Q: What chemical problem does this site pose?

A: The target, a DUF2288 domain-containing protein from Pseudomonadota, presents methionine, isoleucine and tryptophan side chains alongside charged and polar groups. A binder must cover the greasy surface without stranding those groups away from water. All structures and outcomes here are computed, and none comes from an assay.

Q: I have the target as MTEKAGGAELREKLNGETAKLPWSELQRHFANGAIIKVTVANDLVDVAVAMAQDDTAVIAAGMEAGTIVRASEEDARQWEQNGQSLWAVVVAPWVLVQEVVEH

The 80-residue starting minibinder is SKKKEEALPEYDKIFDEITNAKSLEERKKALEKFEKLYRKVNGGKEPEPQLLAIVKMIVEAGGKKTPVTRLILKFIAKND

Computed backbone of the complex, before any changes:
């Protein structure tokens, strides 16, 4: 219970720090290699919590499954072309992003 | 490959050198070791620009490397 309460506080903090940003505000972080894409199969904030808690098992599993990946040059091209908005949260030195799905 | 997997402890030693470095010169030498190891295990190929950029940024900031950051860097280097 106490461990989950501590994790709940961290999750609340990271959720509050999560912002919806246009790609233009994230380009410098891509140039620095700092952008990690979280696919829609995962909750962005849950991944941010795992990263902040240094949970290597969770992060490794996501990277092996392809659900946590380094943003690619193709991603950057598509995001620029589309004026893509992204959910973003920082767990230094990384910037975790997830595509905003809009209709 | 098995050669890339066997290099993982050597990457950890390099990351330790970056963390423990007392000067920019020591950090740059550790960065050179990273590039050399990468080339050794990747057939002479240079690291992709984004990988080199994040490593350089971390070197310049003088920051410590968490186990997760080391994991991500090693995964990228191994699977490139």
């Amino acid at each position: 219970m106490t461990e989950k309460a501590g994790g709940a506080e961290l999750r609340e903090k990271l959720n509050g720090e999560t912002a919806k940003l246009p790609w233009s505000e994230l380009q410098r972080h891509f140039a620095n290699g700092a952008i990690i894409k979280v696919t829609v199969a995962n909750d962005l904030v849950d991944v941010a919590v795992a990263m902040a808690q240094d949970d290597t098992a969770v992060i490794a599993a996501g990277m092996e499954a392809g659900t946590i990946v380094r943003a690619s040059e193709e991603d950057a091209r598509q995001w620029e072309q589309n004026g893509q908005s992204l959910w973003a949260v920082v767990v230094a030195p990384w910037v975790l992003v997830q595509e905003v799905v809009e209709h | 490959s098995k050669k890339k997997e066997e290099a993982l402890p050597e990457y950890d030693k390099i990351f330790d050198e970056i963390t423990n470095a007392k000067s920019l010169e020591e950090r740059k030498k550790a960065l050179e070791k990273f590039e050399k190891l990468y080339r050794k295990v990747n057939g002479g190929k240079e690291p992709e620009p984004q990988l080199l950029a994040i490593v350089k940024m971390i070197v310049e900031a003088g920051g410590k490397k968490t186990p997760v950051t080391r994991l991500i860097l090693k995964f990228i280097a191994k699977n490139d």

How do they meet?

A: Mainly through the binder's third and fourth helices. Each round mutates the parent sequence, meaning the best binder up to then, and is judged against it.

Q: What does p.Met57Leu/p.Leu71Phe do?

A: It is predicted to strengthen binding. In helix 3, Leu57 settles against target Asn32, which methionine only grazes. In helix 4, Phe71 keeps target Ala60 and trades Thr56 and Ile59 for Met63, whose sulfur is a plausible partner for an aromatic ring. Either mutation could be responsible, and both enter the parent sequence.

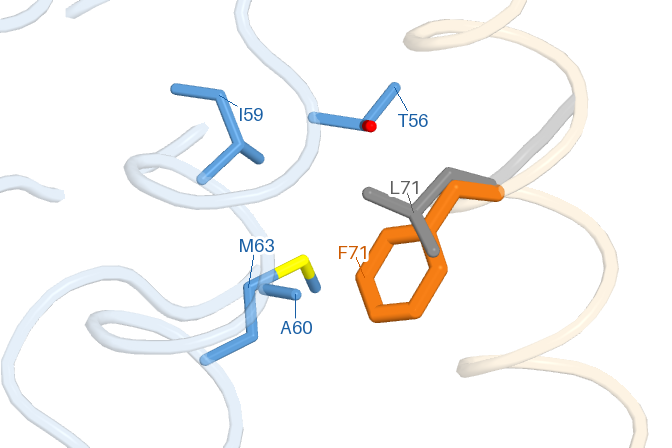
The p.Leu71Phe site near target Thr56, Ile59, Ala60 and Met63, with the old side chain gray, the new orange and target residues blue. Here and below, any dashes link polar atoms that lie close in one sampled model; a bond that most other predictions lack is treated as absent in the text.

Q: And p.Ala53Glu/p.Leu57Phe, both in helix 3?

A: This pair is expected to reduce affinity sharply. Glu53 retains alanine's contact with target Asn32, while Phe57 leaves Asn32 for Pro93. The added charge or the bulky ring may fit poorly here. Neither is kept.

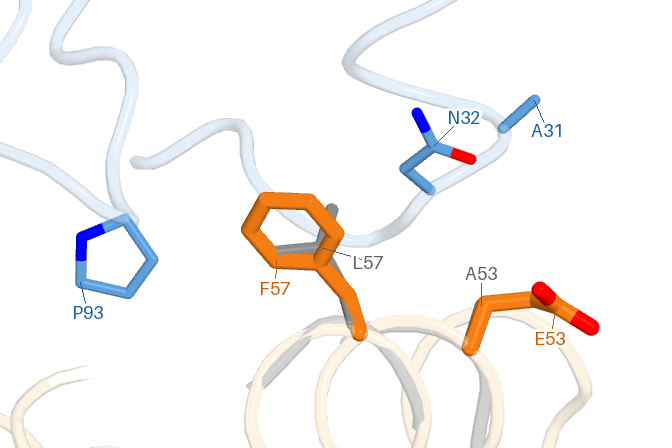
The p.Ala53Glu/p.Leu57Phe sites beside target Ala31, Asn32 and Pro93.

Q: How does p.Ile54Val/p.Ile72Phe fare?

A: It is predicted to weaken binding greatly, leaving no reliable bound arrangement. In the parent sequence, Ile54 lies against target Gly33, Ala34 and Trp94, and Ile72 against target Ile59, Met63 and Trp94. Shrinking one and enlarging the other may spoil a close fit.

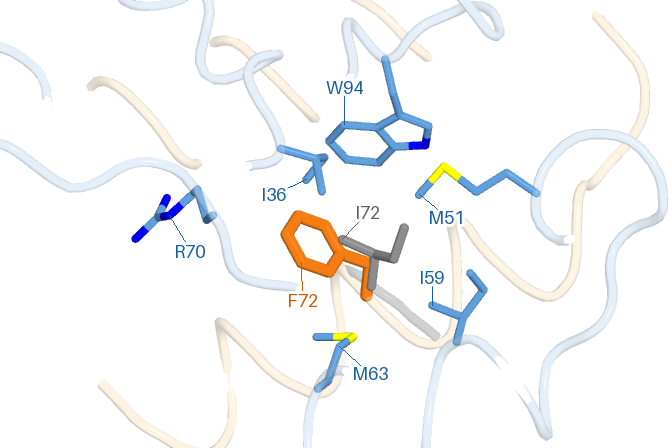
The p.Ile72Phe site among target Ile36, Met51, Ile59, Met63, Arg70 and Trp94.

Q: What about p.Phe71Tyr/p.Phe75Gln in helix 4?

A: Affinity is expected to fall. Tyr71 preserves the contacts with target Ala60 and Met63, whereas Gln75 holds target Met63 but loses Glu64. Removing the ring at 75 is the likelier cost, though that is an inference. The parent sequence stands.

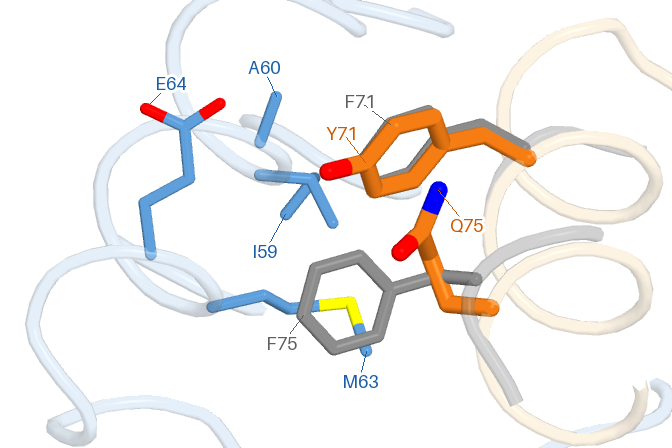
The p.Phe71Tyr/p.Phe75Gln sites near target Ile59, Ala60, Met63 and Glu64.

Q: What happens with p.Ile54Phe alone?

A: Binding is predicted to weaken drastically, and the binder cannot be placed with confidence. Besides its nonpolar contacts, Ile54 makes a backbone-to-backbone hydrogen bond with target Asn32. Such close approach probably leaves little room for a ring, so isoleucine stays.

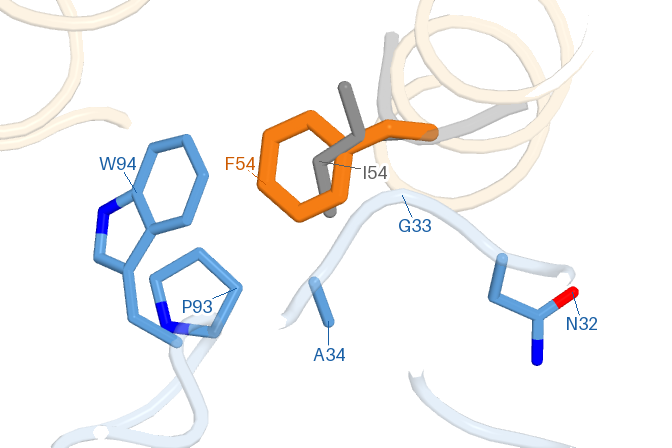
The p.Ile54Phe site among target Asn32, Gly33, Ala34, Pro93 and Trp94.

Q: Where does p.Thr66Asn/p.Ile76Trp lead?

A: It is expected to enhance affinity. Trp76, in helix 4, keeps target Arg70 and adds Gly33; a broad indole can lie favorably along arginine. Loop residue 66 still only brushes target Asp54, and now Ala92 too. Binder Val68 loses its backbone hydrogen bond to target Asp54, and binder Phe75 its contact with target Glu64. Both mutations carry forward, with credit unresolved.

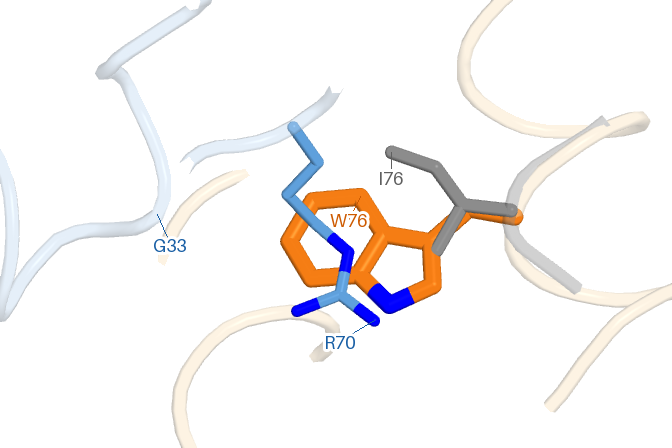
The p.Ile76Trp site beside target Gly33 and Arg70.

Q: And p.Val68Leu/p.Phe71Val?

A: The pair is predicted to weaken binding severely, with no dependable model of the complex. Val68 normally nestles among target Met51, Asp54, Thr56 and Ile59, while Phe71 covers target Ala60 and Met63. Leucine may crowd the first spot, or valine underfill the second. Both are dropped.

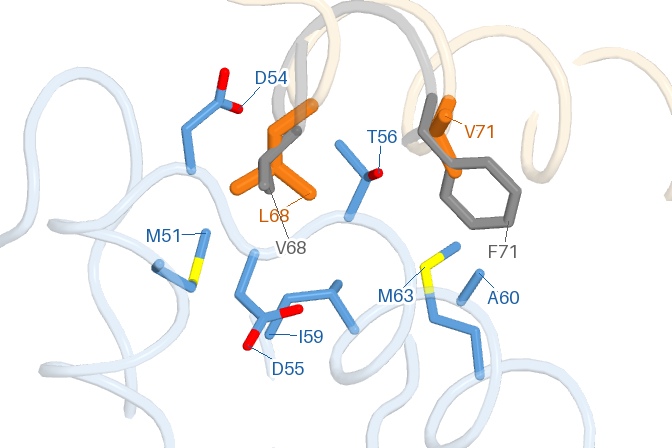
The p.Val68Leu/p.Phe71Val sites near target Met51, Asp54, Asp55, Thr56, Ile59, Ala60 and Met63.

Q: What does p.Lys65Met do in the loop before helix 4?

A: It is predicted to strengthen binding, and joins the parent sequence. Neither side chain touches the target consistently, so direct contacts do not explain this. Elsewhere, binder Gln50 gains a hydrogen bond to target Ala71's backbone, binder Trp76 exchanges target Gly33 for Met63 and Trp94, and binder Glu48 loses its salt bridge with target Arg70.

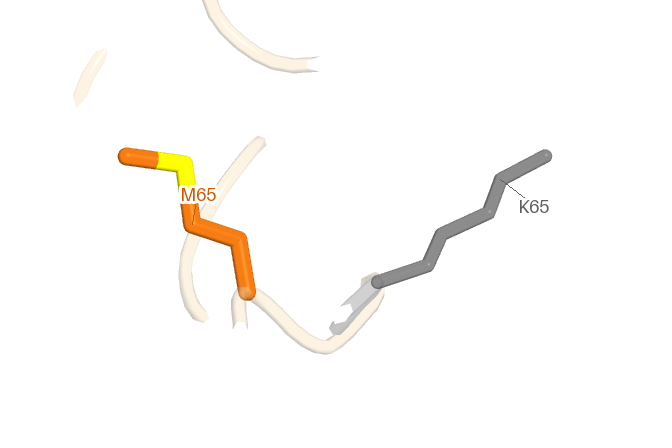
The p.Lys65Met site, with no target residue near enough to draw.

Q: How about p.Thr69Ile/p.Ile72Met in helix 4?

A: Predicted affinity is essentially unchanged, so the parent sequence stays. Ile69 gives up threonine's hydrogen bond to target Trp94 but reaches Pro93, and flexible Met72 adds target Ile36 and Met51. Binder Asn66 gains a hydrogen bond to target Asp54, while binder Val68 and Leu73 lose some packing. Gains and losses may cancel.

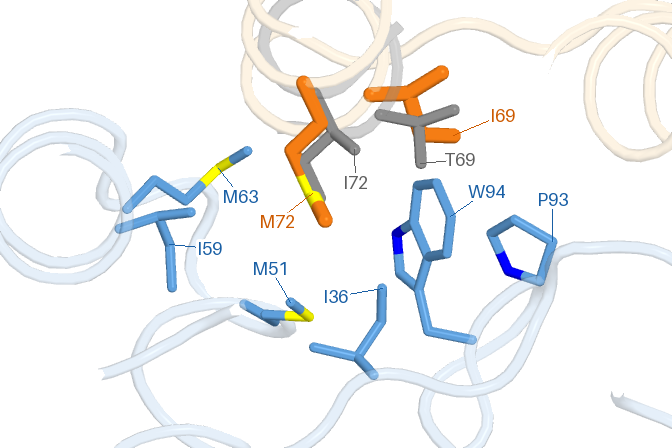
The p.Thr69Ile/p.Ile72Met sites among target Ile36, Met51, Ile59, Met63, Pro93 and Trp94.

Q: And p.Ile72Asp/p.Leu73Met?

A: These are expected to reduce affinity greatly, and no trustworthy binding position emerges. Both original residues rest on target Trp94, with Ile72 also meeting target Ile59 and Met63. Burying a carboxylate there is the probable cost, although Met73 may contribute. Neither is retained.

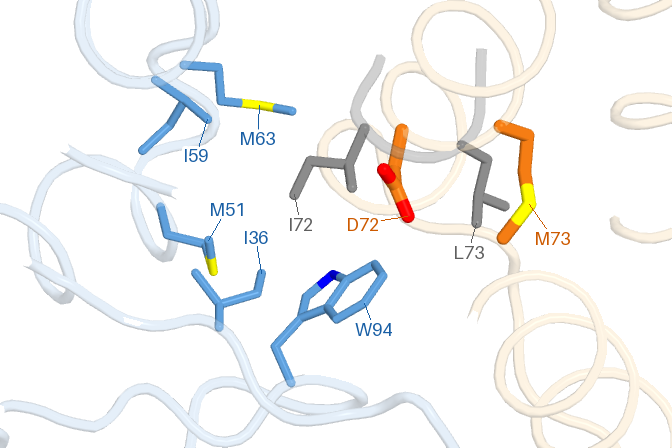
The p.Ile72Asp/p.Leu73Met variant laid onto the parent sequence's pose, near target Ile36, Met51, Ile59, Met63 and Trp94.

Q: What comes of p.Leu57Ile/p.Asp80Phe?

A: It is predicted to weaken binding and is set aside. Ile57 still meets target Asn32, but terminal Phe80 only skims target Arg70, forfeiting aspartate's salt bridge. Binder Glu48 regains its bridge to that arginine, while binder Trp76 leaves target Met63 and Trp94. Either loss could matter.

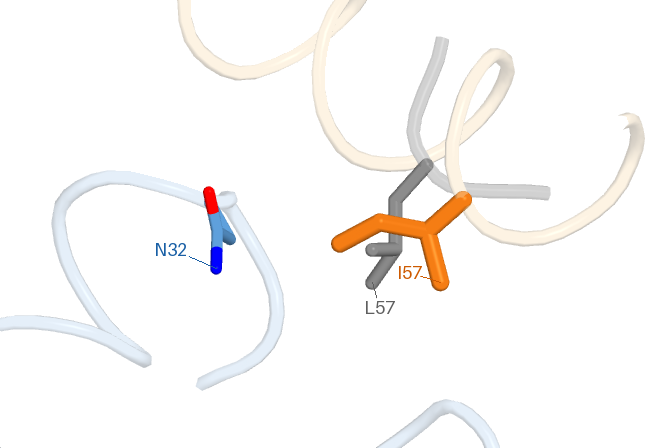
The p.Leu57Ile site beside target Asn32.

Q: What of p.Gln50Ile/p.Trp76Phe?

A: It is expected to reduce affinity. Ile50, in helix 3, keeps target Arg70 but loses Phe30, Gly33 and the hydrogen bond to Ala71's backbone. Phe76 maintains tryptophan's contacts and adds target Ile36, which points tentatively to the missing glutamine. The parent sequence remains.

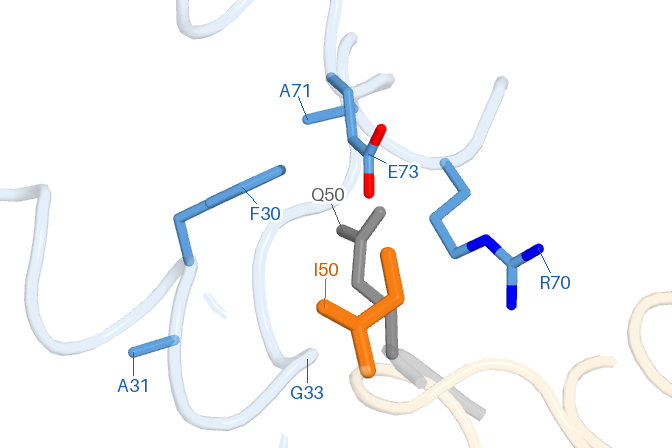
The p.Gln50Ile site near target Phe30, Ala31, Gly33, Arg70, Ala71 and Glu73.

Q: And p.Phe71Tyr/p.Trp76Tyr?

A: Binding is predicted to stay about level, and neither is adopted. Tyr71 adds target Thr56 to Ala60 and Met63; Tyr76 keeps target Met63, Arg70 and Trp94. Both positions seem to accept a different ring, which supports suspecting Gln75 in the earlier pair containing Tyr71.

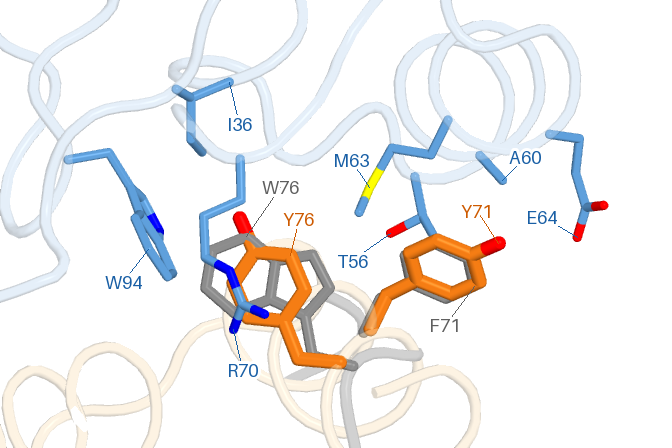
The p.Phe71Tyr/p.Trp76Tyr sites among target Ile36, Thr56, Ala60, Met63, Glu64, Arg70 and Trp94.

Q: How does p.Ala53Lys/p.Phe75Tyr compare?

A: Expected affinity hardly moves, leaving the parent sequence in place. Lys53 still touches target Asn32, and Tyr75 target Met63. Binder Gln50 leaves target Gly33 and switches its hydrogen bond from target Ala71's backbone to Phe30's. Position 53 apparently has room for a long side chain.

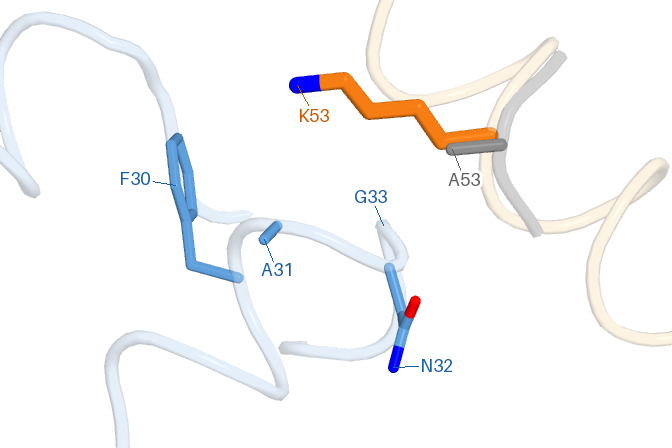
The p.Ala53Lys site near target Phe30, Ala31, Asn32 and Gly33.

Q: What follows from p.Leu57Arg/p.Ile58Ala in helix 3?

A: A large loss of affinity is predicted, and both are discarded. Arg57 only grazes target Asn32, Ala34 and Pro93, and Ala58 loses isoleucine's hold on target Pro93. Binder Ile54's backbone bond to target Asn32 also disappears, as does binder Gln50's bond to target Ala71, suggesting that the helix sits less snugly.

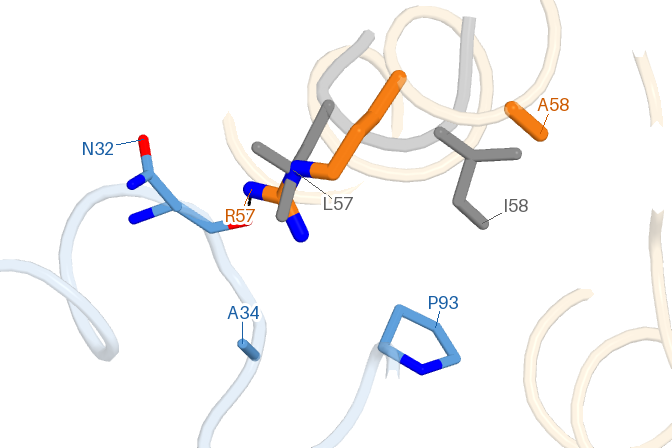
The p.Leu57Arg/p.Ile58Ala sites beside target Asn32, Ala34 and Pro93.

Q: And p.Glu48Met/p.Leu51Glu?

A: The pair is predicted to weaken binding, so it is not kept. Loop residue 48 remains marginal to target Arg70, while Glu51, in helix 3, turns a glancing contact with that arginine into a salt bridge. However, binder Gln50 loses its bond to target Ala71, and binder Leu73 leaves target Trp94. The bridge may not repay those losses.

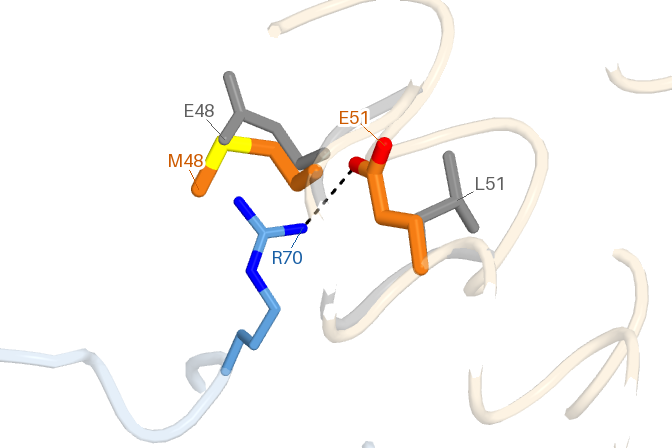
The p.Glu48Met/p.Leu51Glu sites beside target Arg70.

Q: What does p.Val68Asn do?

A: It is expected to leave affinity much the same and is not adopted. Asn68 keeps target Met51, Thr56 and Ile59, loses Asp54, and hydrogen-bonds to the target backbone at Ala50, Met51, Gln53 and Asp55. Those bonds may merely offset the cost of removing an amide from water.

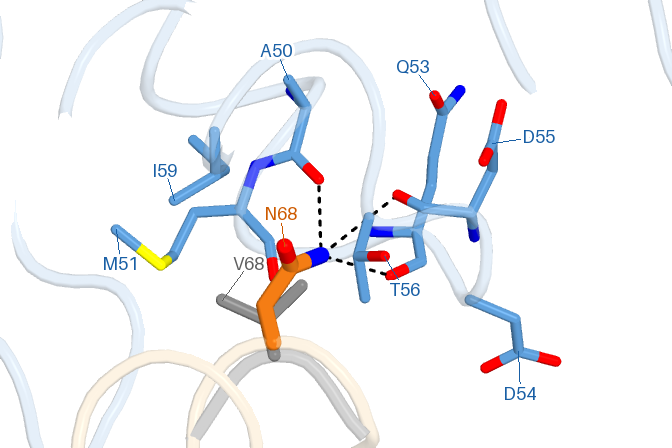
The p.Val68Asn site among target Ala50, Met51, Gln53, Asp54, Asp55, Thr56 and Ile59.

Q: Which design is best overall?

A: The one carrying p.Met57Leu/p.Lys65Met/p.Thr66Asn/p.Leu71Phe/p.Ile76Trp. It has a confidently modelled interface and is predicted to bind far more strongly than the start. Its sequence is SKKKEEALPEYDKIFDEITNAKSLEERKKALEKFEKLYRKVNGGKEPEPQLLAIVKLIVEAGGKMNPVTRFILKFWAKND

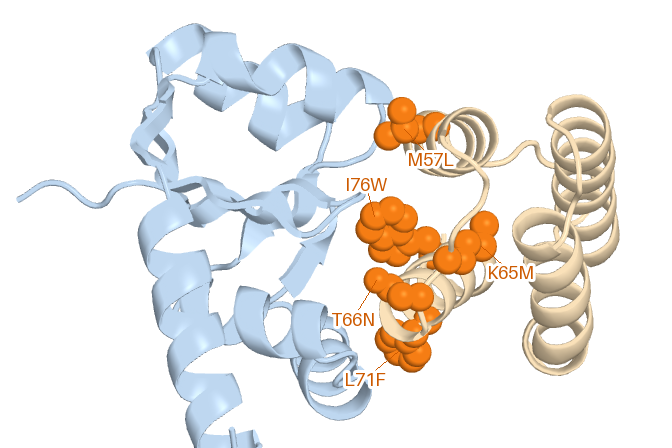
The whole final complex, with the target pale blue, the binder pale orange and side chains differing from the start as orange spheres.

Q: What does this target want from a binder?

A: The predictions favor an aliphatic center around target Trp94 and Pro93, supplied by binder Ile54, Ile58, Ile72 and Leu73, with binder Leu57 against target Asn32. They favor aromatic rings at binder positions 71, 75 and 76 around target Met63, and compact valine or asparagine at 68. Useful polar partners appear to be binder Gln50 for the target backbone and binder Asp80 for target Arg70. Binder Met65 helps, apparently indirectly.

The clearest thing to avoid is phenylalanine at binder position 54. Evidence from paired mutations also cautions against a ring or charge at 57 or 72, and against shrinking 54, 58 or 71. Extra hydrogen bonds or salt bridges do not guarantee better predicted binding.